Scientist: How does a small binder grip a helical surface where acidic side chains surround a modest nonpolar patch? That is the problem on this bacterial anaerobic ribonucleoside triphosphate reductase.

The target sequence is MTPHVMKRDGCKVPFKSERINEAILRAAKAAGVDDADYCATVAEVVSQQMQGRAQVDISEIQTAVENQLMSGPYKQLARAYIEYRHDRDSQREKRGRLNQEISRPG

The starting binder, our first parent, is SEEEAERRAPQLLLELHTLIPAGAPRRRVRRAERRLRRELRKYRTPRIRRIRAILERAMRRYWRAEAAQ

The predicted pose of the binder on its target:
């Protein structure tokens, strides 16, 4: 059974741990954290926590990632991820046309 | 069981990622590595294979960095 992720606009997408990892890596790049293996490990931990679920809300996944990062060795990564989520949450579909990384090179 | 290994292996790998940046003694890192490898030995699920791949990369980086000190 492949779980589906319920996005905030009501769309369902297949669950993929790679998308979790990509989001963490983006935050790691913003925070200056060069530890891709840690990011992949967090993605696997969160992915395993969602195992057996038919459907998971995107916010549930994001909260699990935040909790895991906050308990880990890179507090700046945790902060960057939380800030990234907060910016996404406050940007509705219209404001989200440009992502916040336009103001951050790199 | 397979379900137990899939639950334990990511947590054990996360322990390694906590110990290494914290500068834990090499003995503790190696012990944690051995515990994880024990869990990875019996099963070859897609998650177990991914965890093994991460472990191999991480330990290669770790021992390379230790040799440079």
């Amino acid at each position: 059974m492949t779980p589906h992720v319920m996005k905030r606009d009501g769309c369902k997408v297949p669950f993929k741990s790679e998308r979790i990892n990509e989001a963490i890596l983006r935050a790691a790049k913003a925070a200056g954290v060069d530890d891709a293996d840690y990011c992949a490990t967090v993605a696997e931990v969160v992915s395993q926590q969602m195992q057996g679920r038919a459907q998971v809300d995107i916010s549930e996944i994001q909260t699990a990632v935040e909790n895991q990062l906050m308990s880990g060795p890179y507090k700046q990564l945790a902060r960057a991820y939380i800030e990234y989520r907060h910016d996404r949450d406050s940007q509705r579909e219209k404001r989200g046309r440009l992502n916040q990384e336009i103001s951050r090179p790199g | 069981s397979e379900e137990e290994a899939e639950r334990r292996a990511p947590q054990l790998l996360l322990e390694l990622h906590t110990l290494i940046p914290a500068g834990a003694p090499r003995r503790r890192v190696r012990r944690a590595e051995r515990r994880l490898r024990r869990e990875l030995r019996k099963y070859r699920t897609p998650r177990i294979r991914r965890i093994r791949a991460i472990l191999e990369r991480a330990m290669r980086r770790y021992w390379r960095a230790e040799a440079a000190q």

Colleague: Its first helix lies against target Tyr38, Thr41 and Val45, while its third offers arginines to target Asp37 and Glu44. All structures and binding outcomes here are computed, not measured.

Scientist: Binder Arg47 forms a salt bridge with target Glu44 and contacts Ser47, Gln48 and Gln51; binder Arg57 pairs with Asp37. Is a candidate with Arg47→Ser and Arg57→His favourable or unfavourable?

Colleague: Neither; the prediction looks neutral. The new serine hydrogen-bonds to target Gln48 and the histidine to Asp37, perhaps offsetting the lost salt bridges.

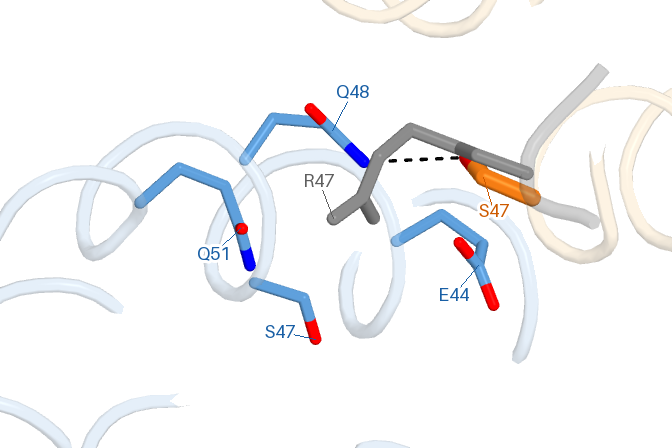
Arg47→Ser near target Glu44 and Gln48, with the old side chain gray, the new one orange and target residues blue. Each close-up shows one of several predicted models, with close polar atoms joined by dashes; the text counts only contacts that most of the models share.

Scientist: Binder Leu14 rests on target Tyr38, Thr41, Val45 and Gln68, and Arg61 pairs with Asp37. Is binding gained or reduced with Leu14→Asp and Arg61→Gln?

Colleague: Sharply reduced in the prediction, with no reliable placement of the binder. Burying a carboxylate in that patch is probably costly, though losing arginine may contribute.

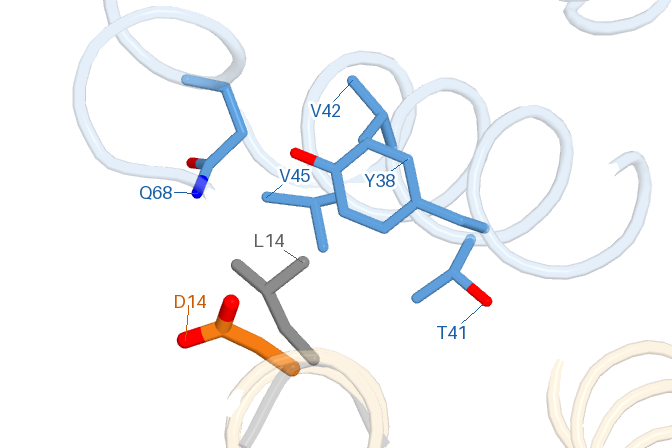
Leu14→Asp, overlaid on the parent's pose, near target Tyr38, Thr41 and Val45.

Scientist: Binder Arg50 pairs with target Glu44, and Ile54 lies against Asp37 and Ala40. Do Arg50→Leu and Ile54→Phe beat the parent?

Colleague: No, predicted binding weakens. Phe54 keeps those neighbours, but Leu50 makes no lasting contact, so the missing salt bridge is a plausible cause.

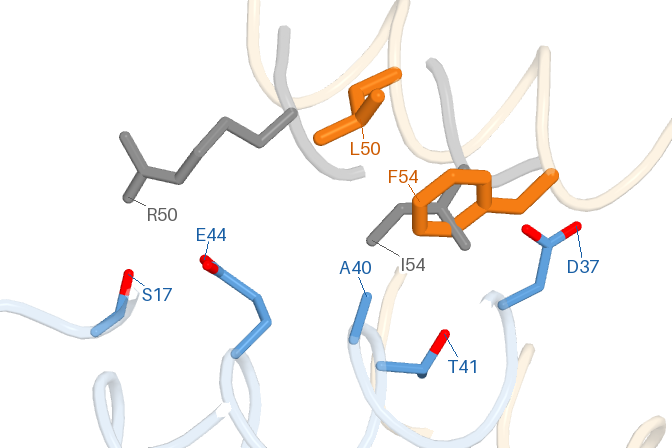
Ile54→Phe and Arg50→Leu near target Asp37, Ala40 and Glu44.

Scientist: Binder Glu3 has no stable contact, and Pro21 touches target Pro73. Are Glu3→Gln and Pro21→His favourable?

Colleague: Favourable, as modelled, and this becomes the parent. Gln3 stays off the interface, while His21 meets both Pro73 and Tyr74. Its flat ring probably covers more of that target loop, although neither mutation is tested alone.

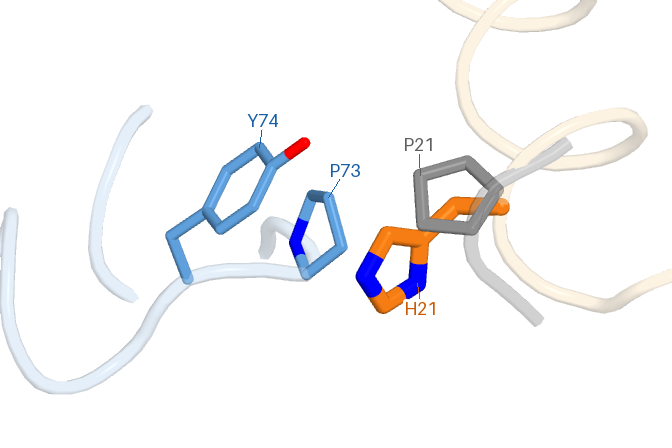
Pro21→His beside target Pro73 and Tyr74.

Scientist: In this parent, binder Glu6 and Arg47 both hydrogen-bond to target Gln51, and Arg47 still pairs with Glu44. Is binding gained with Glu6→Asp and Arg47→His?

Colleague: It is predicted to fall. Asp6 grazes target Gln48 and His47 rests against it. Both seem too short to keep the old polar links.

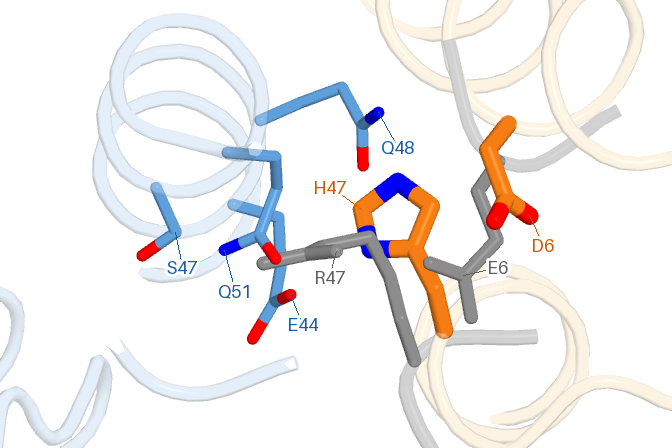
Arg47→His and Glu6→Asp near target Glu44, Gln48 and Gln51.

Scientist: Binder Pro10 touches target Val45, His17 covers Asp37, Tyr38 and Thr41, hydrogen-bonding to the threonine, and Arg30 makes no lasting contact. Do Pro10→Ser, His17→Gln and Arg30→Glu strengthen binding?

Colleague: No, modelled binding weakens. Ser10 still touches Val45, and Gln17 hydrogen-bonds to Thr41 and the Asp37 backbone. However, binder Leu14 leaves Tyr38 and Ile51 leaves Glu44, suggesting looser packing.

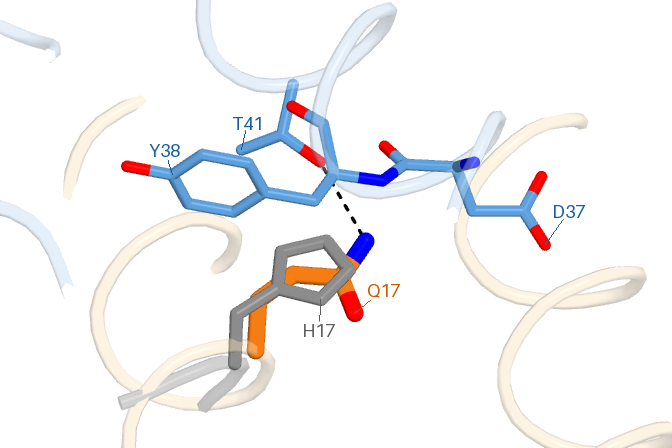
His17→Gln near target Asp37, Tyr38 and Thr41.

Scientist: Take binder Arg47, paired with target Glu44, and Ile54, against Asp37 and Ala40. Are Arg47→Trp and Ile54→Tyr favourable?

Colleague: Strongly unfavourable by prediction, with no trustworthy pose. Two bulky rings may crowd the target helix.

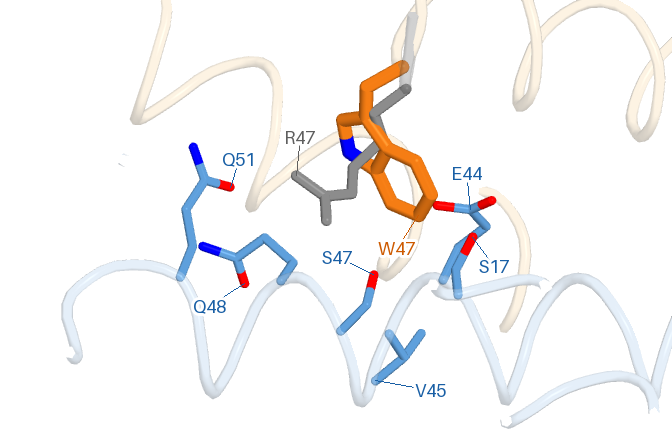
Arg47→Trp, overlaid on the parent's pose, near target Glu44 and Gln48.

Scientist: Binder His17 hydrogen-bonds to target Thr41, and Arg61 now binds Asp34 through its side chain and backbone. What happens with His17→Ser and Arg61→Tyr?

Colleague: Computed binding is greatly reduced. Ser17 only brushes target Tyr38, and Tyr61 finds no partner. Lost surface coverage and lost charge pairing could both matter.

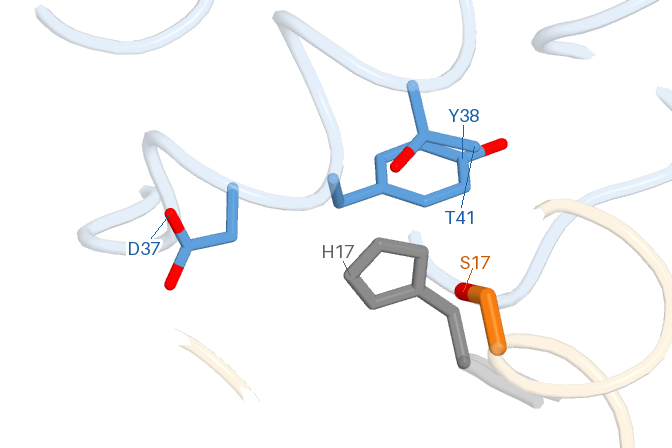
His17→Ser near target Asp37, Tyr38 and Thr41.

Scientist: Binder Gln11 grazes target Val45 and Gln49, while Arg57 and Arg61 pair with Asp37 and Asp34. Do Gln11→Arg, Arg57→Leu and Arg61→Glu improve on the parent?

Colleague: No, predicted binding is far weaker, and the placement is uncertain. Removing both arginines and adding an acid probably turns attraction to those aspartates into repulsion.

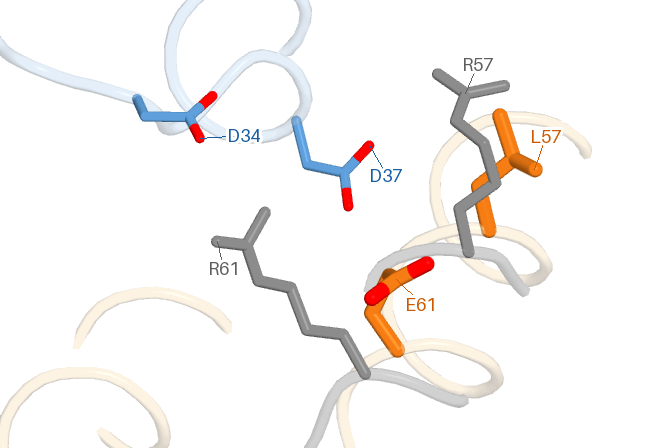
Arg61→Glu and Arg57→Leu near target Asp34 and Asp37.

Scientist: Binder Leu14 covers target Tyr38, Thr41 and Val45, Arg47 pairs with Glu44, and Ala58 skims Asp37. How do Leu14→Ile, Arg47→Asn and Ala58→Gln fare?

Colleague: Very unfavourably in the model, which finds no convincing pose. Isoleucine branches nearer the backbone and may fit the patch poorly, but three mutations obscure the cause.

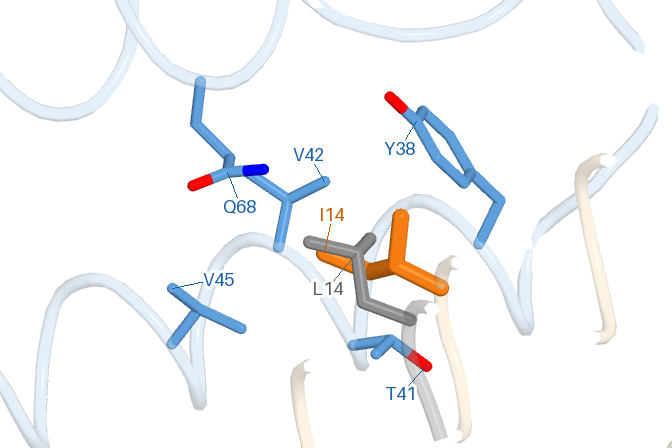
Leu14→Ile near target Tyr38, Thr41 and Val45.

Scientist: Binder Gln11 lightly touches target Val45 and Gln49, and Ile51 lies against Glu44. Is binding gained or reduced with Gln11→Leu and Ile51→Thr?

Colleague: Much reduced, by prediction. Leu11 settles on Val45, but Thr51 loses contact and binder His17 leaves target Asp37 and Thr41. The binder may shift as a whole.

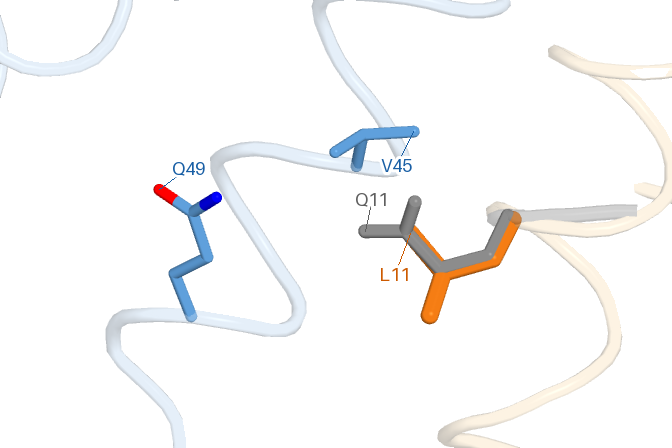
Gln11→Leu near target Val45 and Gln49.

Scientist: Binder Glu6 reaches target Gln51, Arg47 reaches Glu44 and Gln51, and Ile54 touches Asp37 and Ala40. Do Glu6→Asp, Arg47→Gln and Ile54→Thr give stronger binding?

Colleague: No, far weaker binding is expected. Asp6 and Gln47 reach only Gln48, Thr54 loses Ala40, and binder His17 loses its Thr41 hydrogen bond. These losses probably add up.

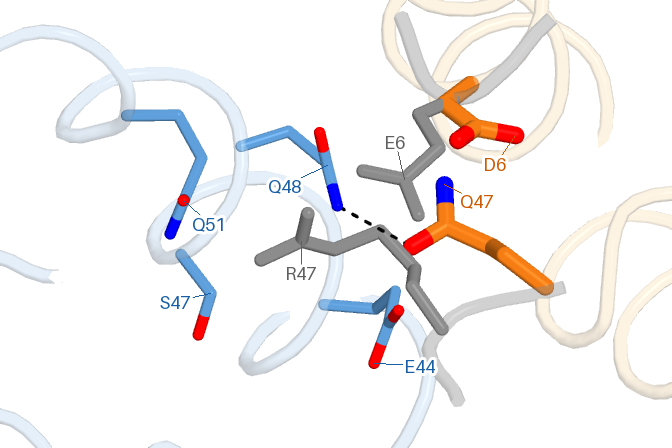
Arg47→Gln and Glu6→Asp near target Glu44, Gln48 and Gln51.

Scientist: Binder Arg7 touches target Gln48, and His17 sits over Asp37, Tyr38 and Thr41. Are Arg7→Glu and His17→Phe favourable or unfavourable?

Colleague: Neither; they look neutral in the model. Glu7 keeps Gln48, and Phe17 keeps Asp37 and Tyr38. A ring at 17 may matter more than its hydrogen bond.

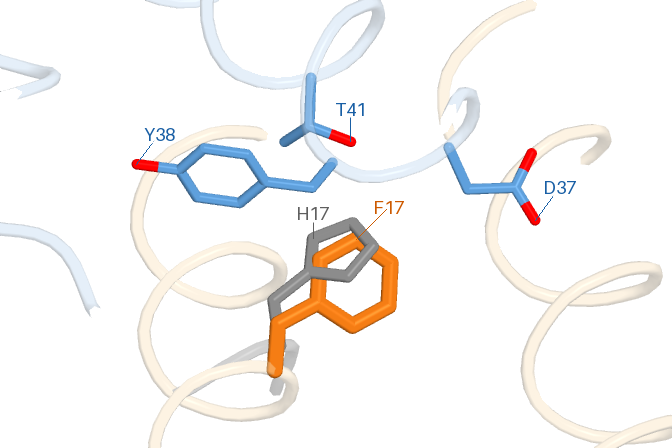
His17→Phe near target Asp37, Tyr38 and Thr41.

Scientist: Binder Glu6 bonds to target Gln51, Ala58 skims Asp37, and Arg61 binds Asp34. Is binding gained with Glu6→Lys, Ala58→Leu and Arg61→Ala?

Colleague: Predicted binding drops steeply. Lys6 just brushes target Gln48, Leu58 and Ala61 make no lasting contact, and binder His17 moves from Thr41 to Asp35. Losing polar links at both ends may let the binder slide.

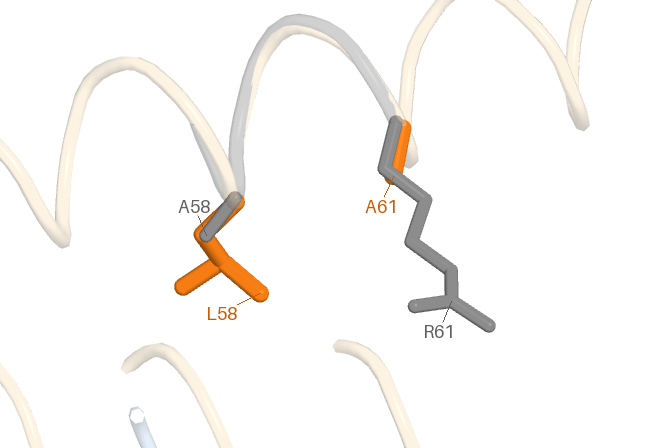
Arg61→Ala and Ala58→Leu, with the parent overlaid on the new pose and no target residue close enough to draw.

Scientist: Binder Ile51 lies against target Glu44, with Arg61 on Asp34. Do Ile51→Leu and Arg61→Glu outdo the parent?

Colleague: No, modelled binding weakens greatly. Leu51 hardly reaches Glu44, Glu61 has no partner, and binder His17 leaves Asp37 and Thr41. Repulsion from the target's aspartates is a likely contributor.

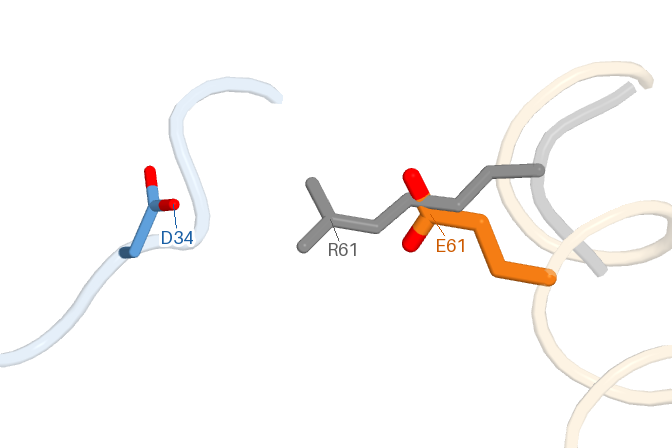
Arg61→Glu near target Asp34.

Scientist: Binder Glu6 bonds to target Gln51, and Pro10 rests on Val45. Are Glu6→Ala and Pro10→His favourable?

Colleague: Unfavourable, by prediction. His10 touches target Glu44 and hydrogen-bonds to Gln48, but that apparently cannot repay the loss of the Gln51 bond and of binder His17's hold on Asp37 and Thr41.

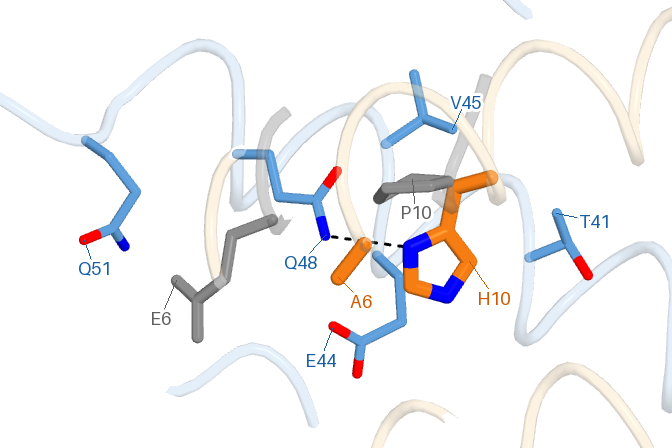
Pro10→His and Glu6→Ala near target Glu44, Val45, Gln48 and Gln51.

Scientist: Binder Pro10 touches target Val45, Leu13 touches Thr41, and Arg47 pairs with Glu44. Is binding gained or reduced with Pro10→His, Leu13→Phe and Arg47→Ala?

Colleague: Neither; predicted binding is about unchanged. Ala47 loses contact, but Phe13 keeps Thr41, and His10 touches Thr41 and Glu44 and bonds to Gln48. Binder His17 trades Asp37 and Thr41 for Asp35, Pro73 and Tyr74. Gains and losses seem to balance.

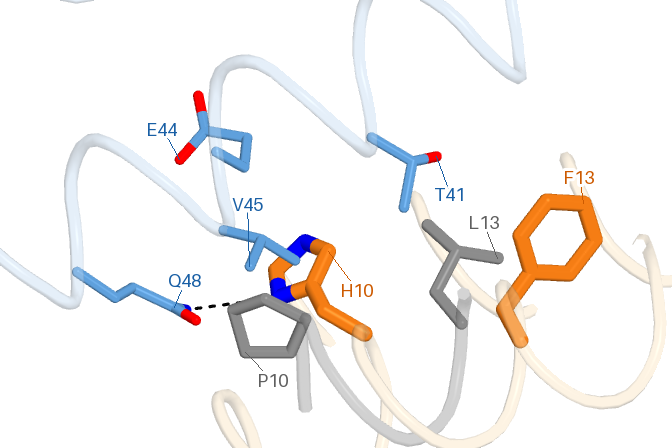
Pro10→His and Leu13→Phe near target Thr41, Glu44, Val45 and Gln48.

Scientist: Binder Thr18 has no stable contact, while Arg47 and Ile51 both meet target Glu44. Do Thr18→His, Arg47→Ser and Ile51→Val bring stronger binding than the parent's?

Colleague: Yes, stronger binding is predicted, and all three are kept. Ser47 hydrogen-bonds to Glu44 and Gln48, Val51 grazes Glu44, and His18 brushes target Tyr38 and the stretch from Ser71 to Pro73. Binder His21 gains hydrogen bonds to Asp35 and Tyr74. Smaller side chains may let the binder settle toward the loops, but no single mutation can take the credit.

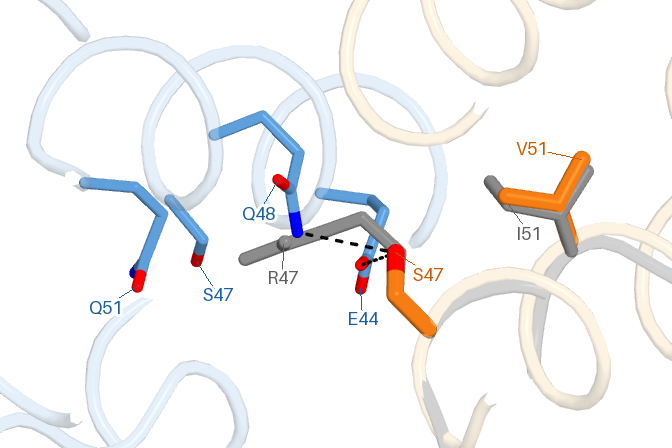
Arg47→Ser and Ile51→Val near target Glu44 and Gln48.

Scientist: Which design is best overall?

Colleague: That one, carrying Glu3→Gln, Thr18→His, Pro21→His, Arg47→Ser and Ile51→Val. It is predicted to bind far better than the start, with a confidently modelled interface.

Its sequence is SEQEAERRAPQLLLELHHLIHAGAPRRRVRRAERRLRRELRKYRTPSIRRVRAILERAMRRYWRAEAAQ

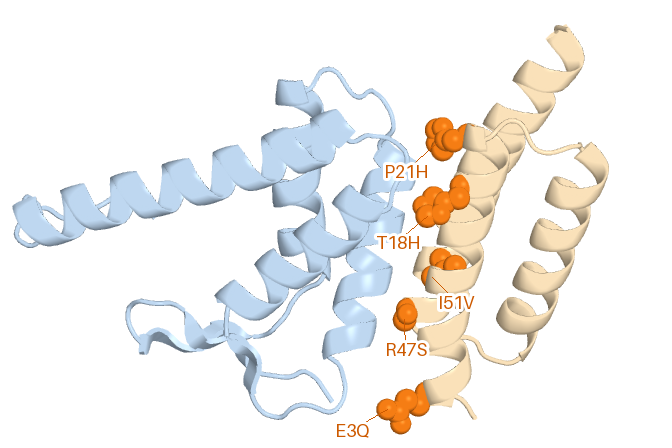
The final complex, with the target pale blue, the binder pale orange and side chains that differ from the start as orange spheres.

Scientist: So what does this target want from a binder?

Colleague: The predictions favour nonpolar binder residues over target Tyr38, Thr41 and Val45: Pro10, Leu13 and particularly Leu14. They favour a ring at binder position 17, and histidine at 21 to pack and hydrogen-bond against the target's loops.

On the third helix, they favour Arg50 facing target Glu44, Arg57 facing Asp37, and Ile54 against Asp37 and Ala40. Position 47 can be a small hydrogen-bonding serine.

Avoid acids at binder positions 14 and 61, and paired bulky rings at 47 and 54. Keep Glu6 and Arg61 too: neither is a main contact in the final model, yet every candidate replacing either has weaker predicted binding. Mutations always come in groups here, so each preference remains an inference.